The target was a group I intron-associated PD-(D/E)XK endonuclease from Bacillus.

Target sequence: MAHKEETIGKFAELIARAALMAAGWSGVSKPETEEPYDILAAEPVTGAIKRIQVKTIRDRRDSRGCLTVSGRKNTGQAYTKADTDYFIGVLIEDHETKAYMFECRNITDYWMPRKNEGVRAWHELKLNLDRAFLAALENEAEAV

Starting minibinder: MSRILNPAELREEIRSDMRKFVRKNRSGGSTASQSELIEDFKDYFLFEAAYEAEALGPGTEDLIEAYLAQFDYEELLALAQ

Predicted structure:
């Protein structure tokens, strides 16, 4: 496997798009041009278009007690709100893959908060597609 | 690393760690304001302190959080510079 990091990154992008679809996001697409974000998608209910950068989660629990995501570009500079609206961190474990979504806050490093609440919260995107859930979101969107 | 129960050591740890946190973000081109970085740092540091506090018993996290609220973080950051 000569390109392990590239394969892992591509896998994370596929997982992120699947997780968004299962969460009721629409228009989930990859930009045709080179952009600082990996995904364009519309929020459930509101339809607001958002830019999303995909990252793999680093497990720092043995040194910092938390899961982390690098908010840096390949140049070493931080992603900002001019670049992306959200991150999706993908945690790849031996027997399970998880996706978490959180806001871009213009900083170089992110961690899952201990009390995972508020504007800093990492929101898990389940990979299970639930048709009743999706139907409920469509009904809510029509009522708005 | 028993700084949770020693206020003077805790203050010095906050100052040191906050300086590193801010320097890392500044060198990385962060556009976050100083107040935004301080708020993120407080949550980061509470995470580490709360991890240690769970070993000490229930309710310790709330006491540490209340104690951390006493500091003037902008003053501490200015002194660390």
């Amino acid at each position: 496997m000569a390109h392990k990091e590239e394969t892992i990154g591509k896998f994370a992008e596929l997982i992120a798009r699947a997780a968004l679809m299962a969460a009721g996001w629409s228009g989930v697409s990859k930009p045709e041009t080179e952009e600082p974000y990996d995904i364009l998608a519309a929020e459930p209910v509101t339809g607001a278009i958002k830019r999303i950068q995909v990252k793999t989660i680093r497990d720092r629990r043995d040194s910092r007690g938390c899961l982390t995501v690098s908010g840096r570009k390949n140049t070493g500079q931080a992603y900002t709100k001019a670049d992306t609206d959200y991150f999706i961190g993908v945690l790849i474990e031996d027997h399970e893959t998880k996706a978490y979504m959180f806001e871009c806050r213009n900083i170089t490093d992110y961690w899952m908060p201990r009390k995972n609440e508020g504007v800093r919260a990492w929101h898990e995107l389940k990979l299970n597609l639930d048709r009743a859930f999706l139907a409920a979101l469509e009904n809510e969107a029509e009522a708005v | 690393m028993s700084r949770i129960l020693n206020p003077a050591e805790l203050r010095e740890e906050i100052r040191s760690d906050m300086r590193k946190f801010v320097r890392k973000n500044r060198s990385g081109g962060s556009t976050a304001s100083q107040s935004e970085l301080i708020e993120d740092f407080k949550d980061y540091f509470l995470f580490e302190a709360a991890y240690e506090a769970e070993a000490l018993g229930p309710g310790t996290e709330d006491l540490i959080e209340a104690y951390l609220a006493q500091f003037d973080y902008e003053e501490l950051l200015a002194l660390a510079q």

All structures and binding outcomes described here were computed, and none was measured experimentally.

## Position 29

Changing binder Gly29 to Gln lowered predicted affinity. This loop glycine had hydrogen-bonded through its backbone to target Gln77, and the mutant could not be placed reliably. The loop may need a backbone shape that glycine adopts more easily.

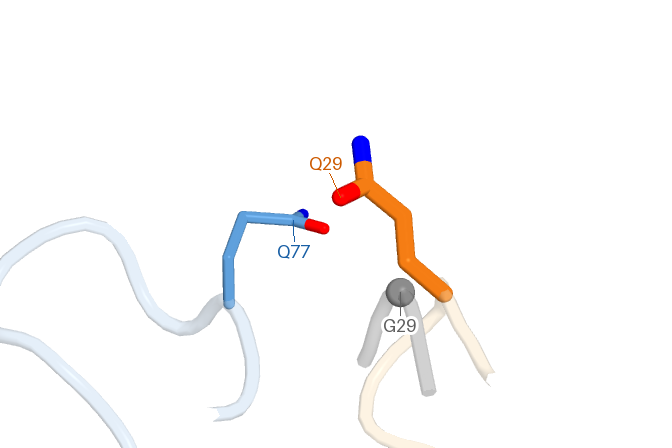
Gly29 to Gln beside target Gln77, overlaid on the earlier pose, with the old side chain gray, the new one orange and target residues blue. Throughout, dashed lines are the polar contacts of just the one model drawn; the discussion ignores those that don't recur across predictions.

## Position 25

Asn25 to Val ranked worse. From helix 1, the asparagine had packed against target Thr108 and hydrogen-bonded to its backbone and side chain. Valine's side chain cannot form such bonds, which may explain why no dependable binding mode emerged.

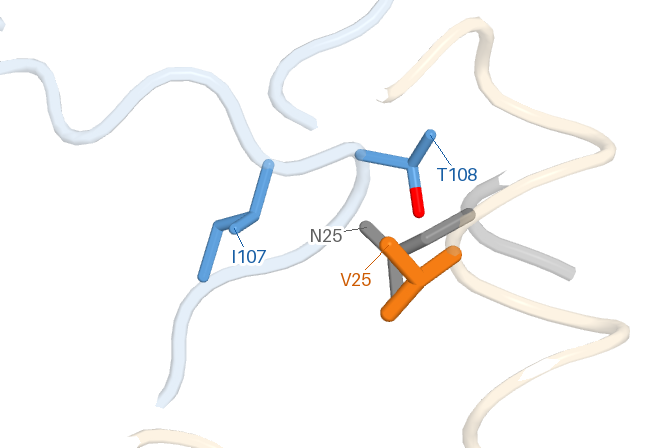
Asn25 to Val near target Ile107 and Thr108, overlaid on the earlier pose.

## Positions 30 and 40

Ser30 to Glu with Asp40 to Trp was disfavored by the calculation. Loop residue Ser30 had hydrogen-bonded to the target's Asn106 backbone, while Asp40 in helix 2 formed salt bridges with target Arg105 and Arg120. The mutant's placement was uncertain, and either replacement could have been responsible.

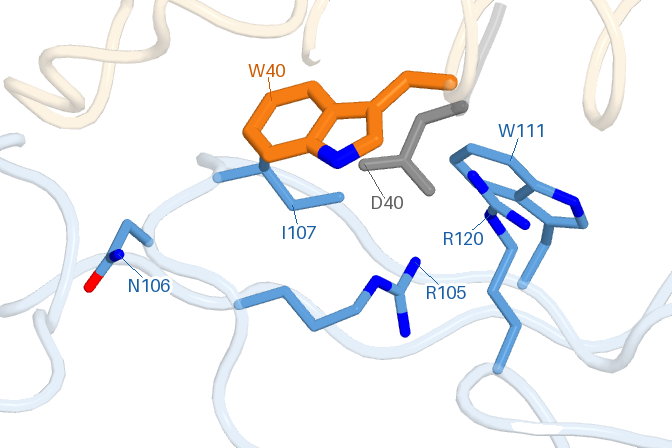
Asp40 to Trp near target Arg105, Ile107 and Arg120, overlaid on the earlier pose.

## Positions 30 and 43

When Ser30 to Asn was paired with Asp43 to Ser, predicted affinity fell. The pair enlarged the residue beside target Asn106 and removed a helix 2 carboxylate lying against target Arg120. No trustworthy complex resulted, and the effects could not be separated.

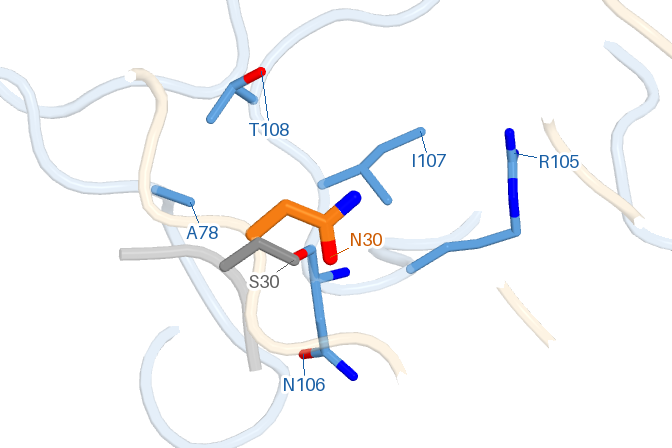
Ser30 to Asn near target Asn106, overlaid on the earlier pose.

## Positions 28 and 54

The mutant combining Gly28 to Thr and Glu54 to Trp ranked worse, with an uncertain binding mode. Gly28, ending helix 1, had shared a backbone hydrogen bond with target Ala78, and Glu54 in helix 2 had paired with target Arg114. Either branching at the helix end or the lost charge might have been costly.

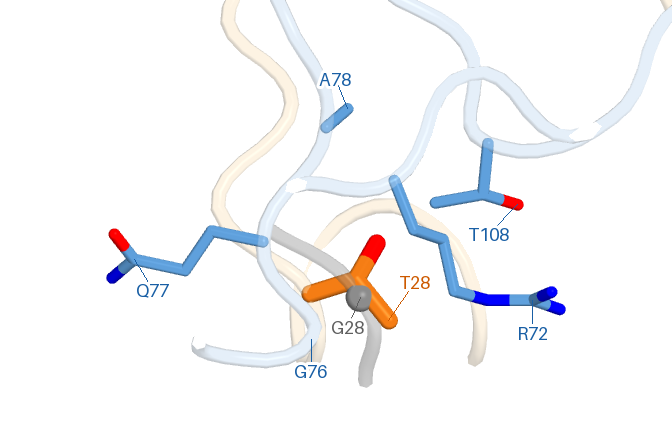
Gly28 to Thr near target Gln77 and Ala78.

## Position 47

Phe47 to Pro left predicted affinity about the same. The helix 2 ring had rested on target Gly65, Cys66, Pro113 and Arg114, whereas proline only grazed Arg64 and Gly65. Binder Asp43 gained contacts with target Pro113 and Arg114, but Asn25 and Gly29 lost hydrogen bonds to the target, possibly cancelling the benefit.

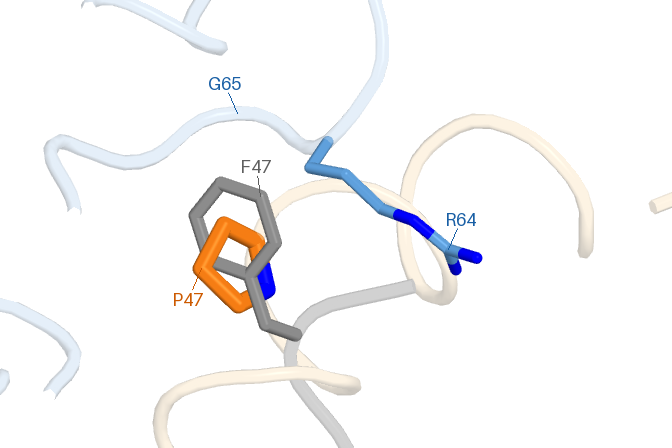
Phe47 to Pro near target Arg64 and Gly65, with the old binder overlaid on the new pose.

## Positions 32 and 39

Predicted affinity was lower for Ala32 to Asp with Glu39 to Pro. Ala32 had packed from the loop against target Asn106, and Glu39 had only brushed target Arg120. An ill-placed charge or proline's distortion of helix 2 was a plausible cause, but no reliable pose distinguished them.

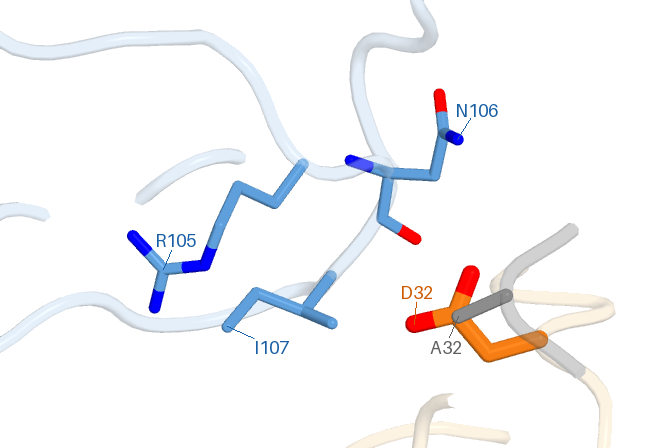
Ala32 to Asp near target Asn106, overlaid on the earlier pose.

## Position 47 again

Phe47 to Ala ranked far better and became the working design. Alanine scarcely reached target Arg64, but binder Glu39 and Asp62 gained salt bridges with target Arg120 and Arg114, respectively, as Glu61 lost its own to Arg114. Binder Asp43 settled against target Pro113. Removing the ring probably let helix 2 reseat, and alanine, unlike proline, would preserve its helical hydrogen bonding.

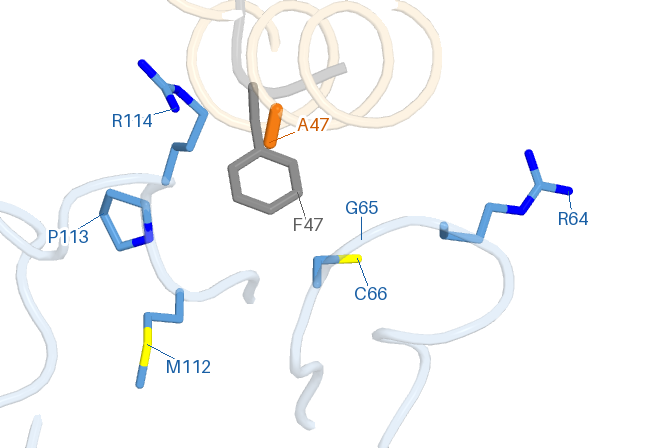
Phe47 to Ala near target Arg64, Cys66 and Pro113.

## Position 25 again

With Asn25 to Arg, predicted affinity fell. Arginine lay against target Ile107 and gave up the Thr108 hydrogen bonds, while binder Glu39 and Asp43 lost salt bridges to target Arg120. Together with the valine mutant, this suggested that the site needed asparagine's short, polar amide.

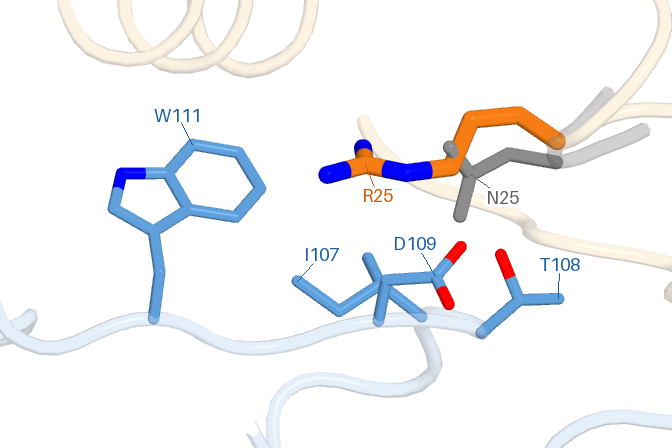
Asn25 to Arg near target Ile107 and Thr108.

## Position 39

The replacement of Glu39 to Trp was disfavored by the calculation. The indole packed against target Arg120 in place of the salt bridge, although binder Asp40 picked up one with that arginine. A bulky ring may have suited this charged site poorly.

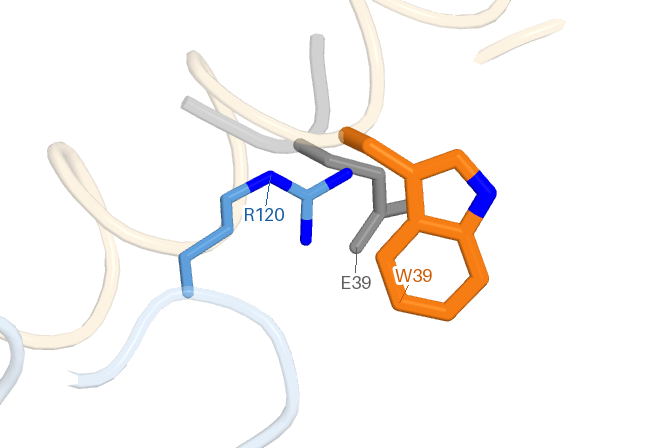
Glu39 to Trp beside target Arg120.

## Positions 27 and 39

Ser27 to Ile with Glu39 to Ala ranked about level with the working design and was not retained. In helix 1, isoleucine made only the glancing contact with target Gln77 that serine had. Alanine forfeited the salt bridge to target Arg120, so that bridge appeared dispensable, and its loss alone probably did not explain the tryptophan result.

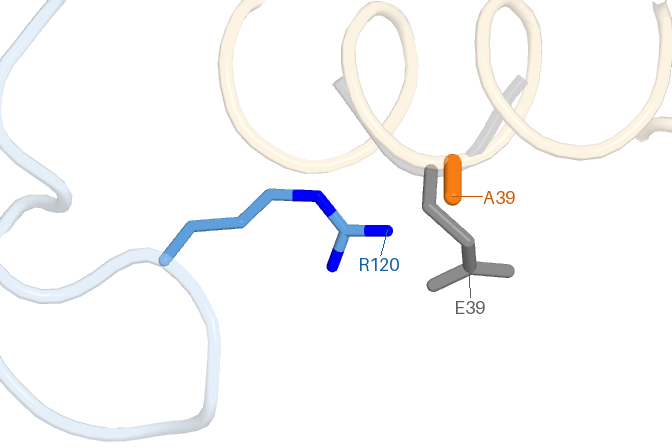
Glu39 to Ala beside target Arg120.

## Position 51

Predicted affinity hardly moved with Tyr51 to Leu, and the working design stood. Leucine kept this helix 2 position packed against target Ser63, Arg64 and Gly65 but lost tyrosine's hydrogen bond to the target's Asp62 backbone. Neither ring nor hydroxyl seemed essential.

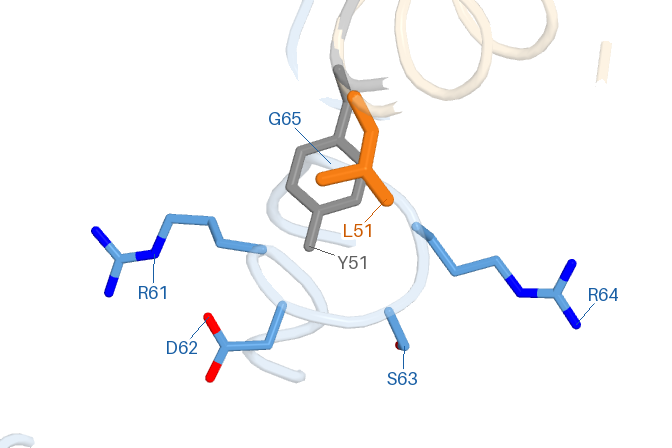
Tyr51 to Leu near target Asp62, Ser63, Arg64 and Gly65.

## Positions 28 and 51

Gly28 to Ala with Tyr51 to Pro raised predicted affinity, and both were carried forward. Alanine kept the backbone bond to target Ala78 and added packing against Gln77, while proline retained only a faint contact with target Gly65. Binder Thr31 gained contacts with target Thr80 and Asn106, though binder Asp62 and Glu65 lost salt bridges to target Arg114. A snugger fit around the binder's loop may have helped, but neither replacement was tested alone.

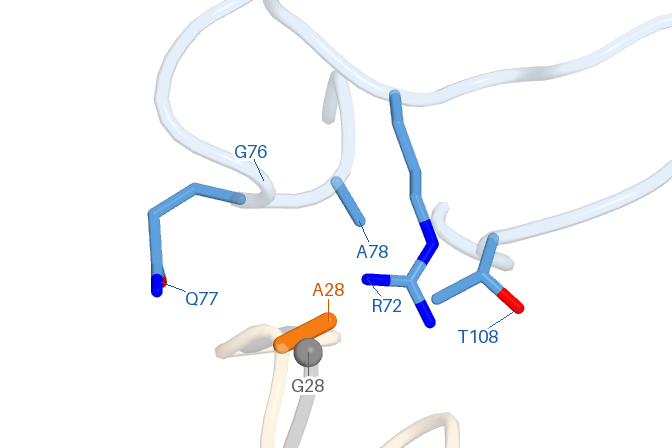
Gly28 to Ala near target Gln77 and Ala78.

## Position 44

Tyr44 to Ala was favored by the calculation and entered the working design. Like tyrosine, alanine packed from helix 2 against target Trp111, and binder Glu48 now packed on and hydrogen-bonded to that indole. The smaller side chain apparently made room, outweighing the loss of binder Thr31's recently gained contacts.

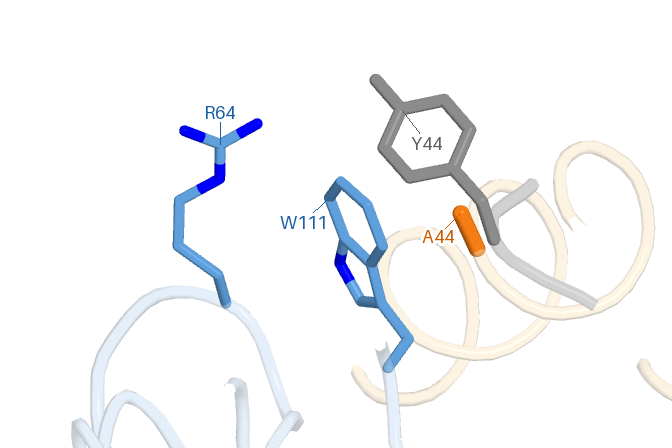
Tyr44 to Ala near target Arg64 and Trp111.

## Positions 40 and 61

Predicted affinity rose with Asp40 to Gly and Glu61 to Leu, and the working design took both. Glycine gave up a salt bridge to target Arg105 and most contact with Ile107. In helix 3, leucine still packed against target Arg114, without glutamate's salt bridge. Binder Glu36 came against target Arg105 and Thr31 regained its contacts, but binder Ala47, Ala50 and Glu54 lost theirs with target Arg114. These exchanges did not clearly explain the gain or assign it to either replacement.

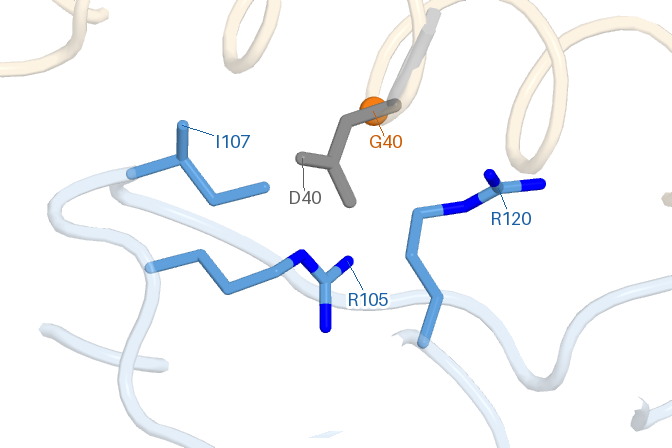
Asp40 to Gly near target Arg105, Ile107 and Arg120.

## Position 27

Ser27 to Ala made no appreciable difference to the ranking and was not kept. Neither residue had a persistent contact with the target, consistent with a peripheral position in helix 1.

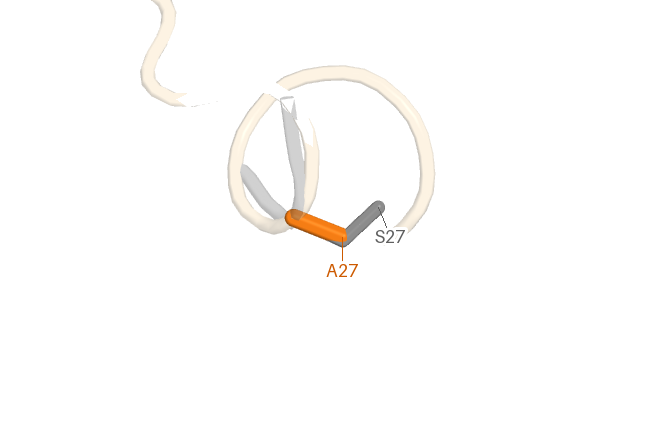
Ser27 to Ala, with no target residue close enough to be drawn.

## What the predictions favored

The best design carried Gly28 to Ala, Asp40 to Gly, Tyr44 to Ala, Phe47 to Ala, Tyr51 to Pro and Glu61 to Leu. It ranked far better than the starting minibinder, and its interface was predicted with confidence.

Final sequence: MSRILNPAELREEIRSDMRKFVRKNRSAGSTASQSELIEGFKDAFLAEAAPEAEALGPGTLDLIEAYLAQFDYEELLALAQ

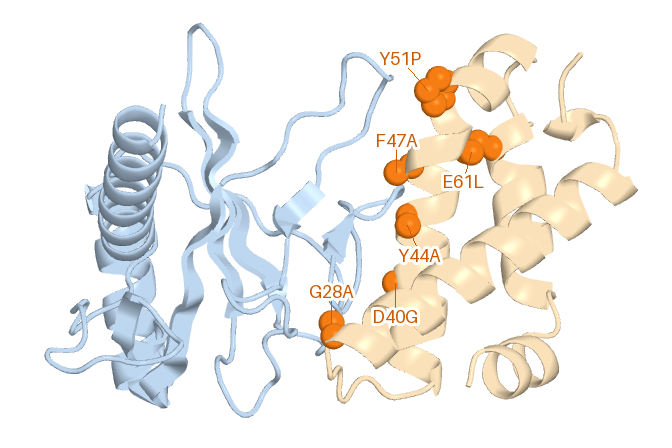
The final complex, with the target pale blue, the binder pale orange and side chains that differ from the start as orange spheres.

The predictions favored a compact, largely polar anchor in helix 1 and the following loop. Binder Lys24 paired with target Asp109, Asn25 hydrogen-bonded to Thr108, and Ala28 fitted against Gln77 and Ala78. Binder Gly29 preceded Ser30, Thr31 and Ala32, which met target Asn106.

Along helix 2, the calculation preferred small side chains, with alanines at binder positions 44 and 47 against target Trp111. Acidic residues complemented the surrounding basic surface: binder Glu39 and Asp43 engaged target Arg120, Asp43 also reached Arg105, and binder Asp62 and Glu65 met target Arg114. Individual salt bridges could nevertheless be given up.

The predictions argued against replacing binder Asn25 or Gly29 and against aromatic bulk at positions 39, 44 and 47. Larger residues at positions 30 and 32 also warranted caution, although they were tried only alongside other replacements.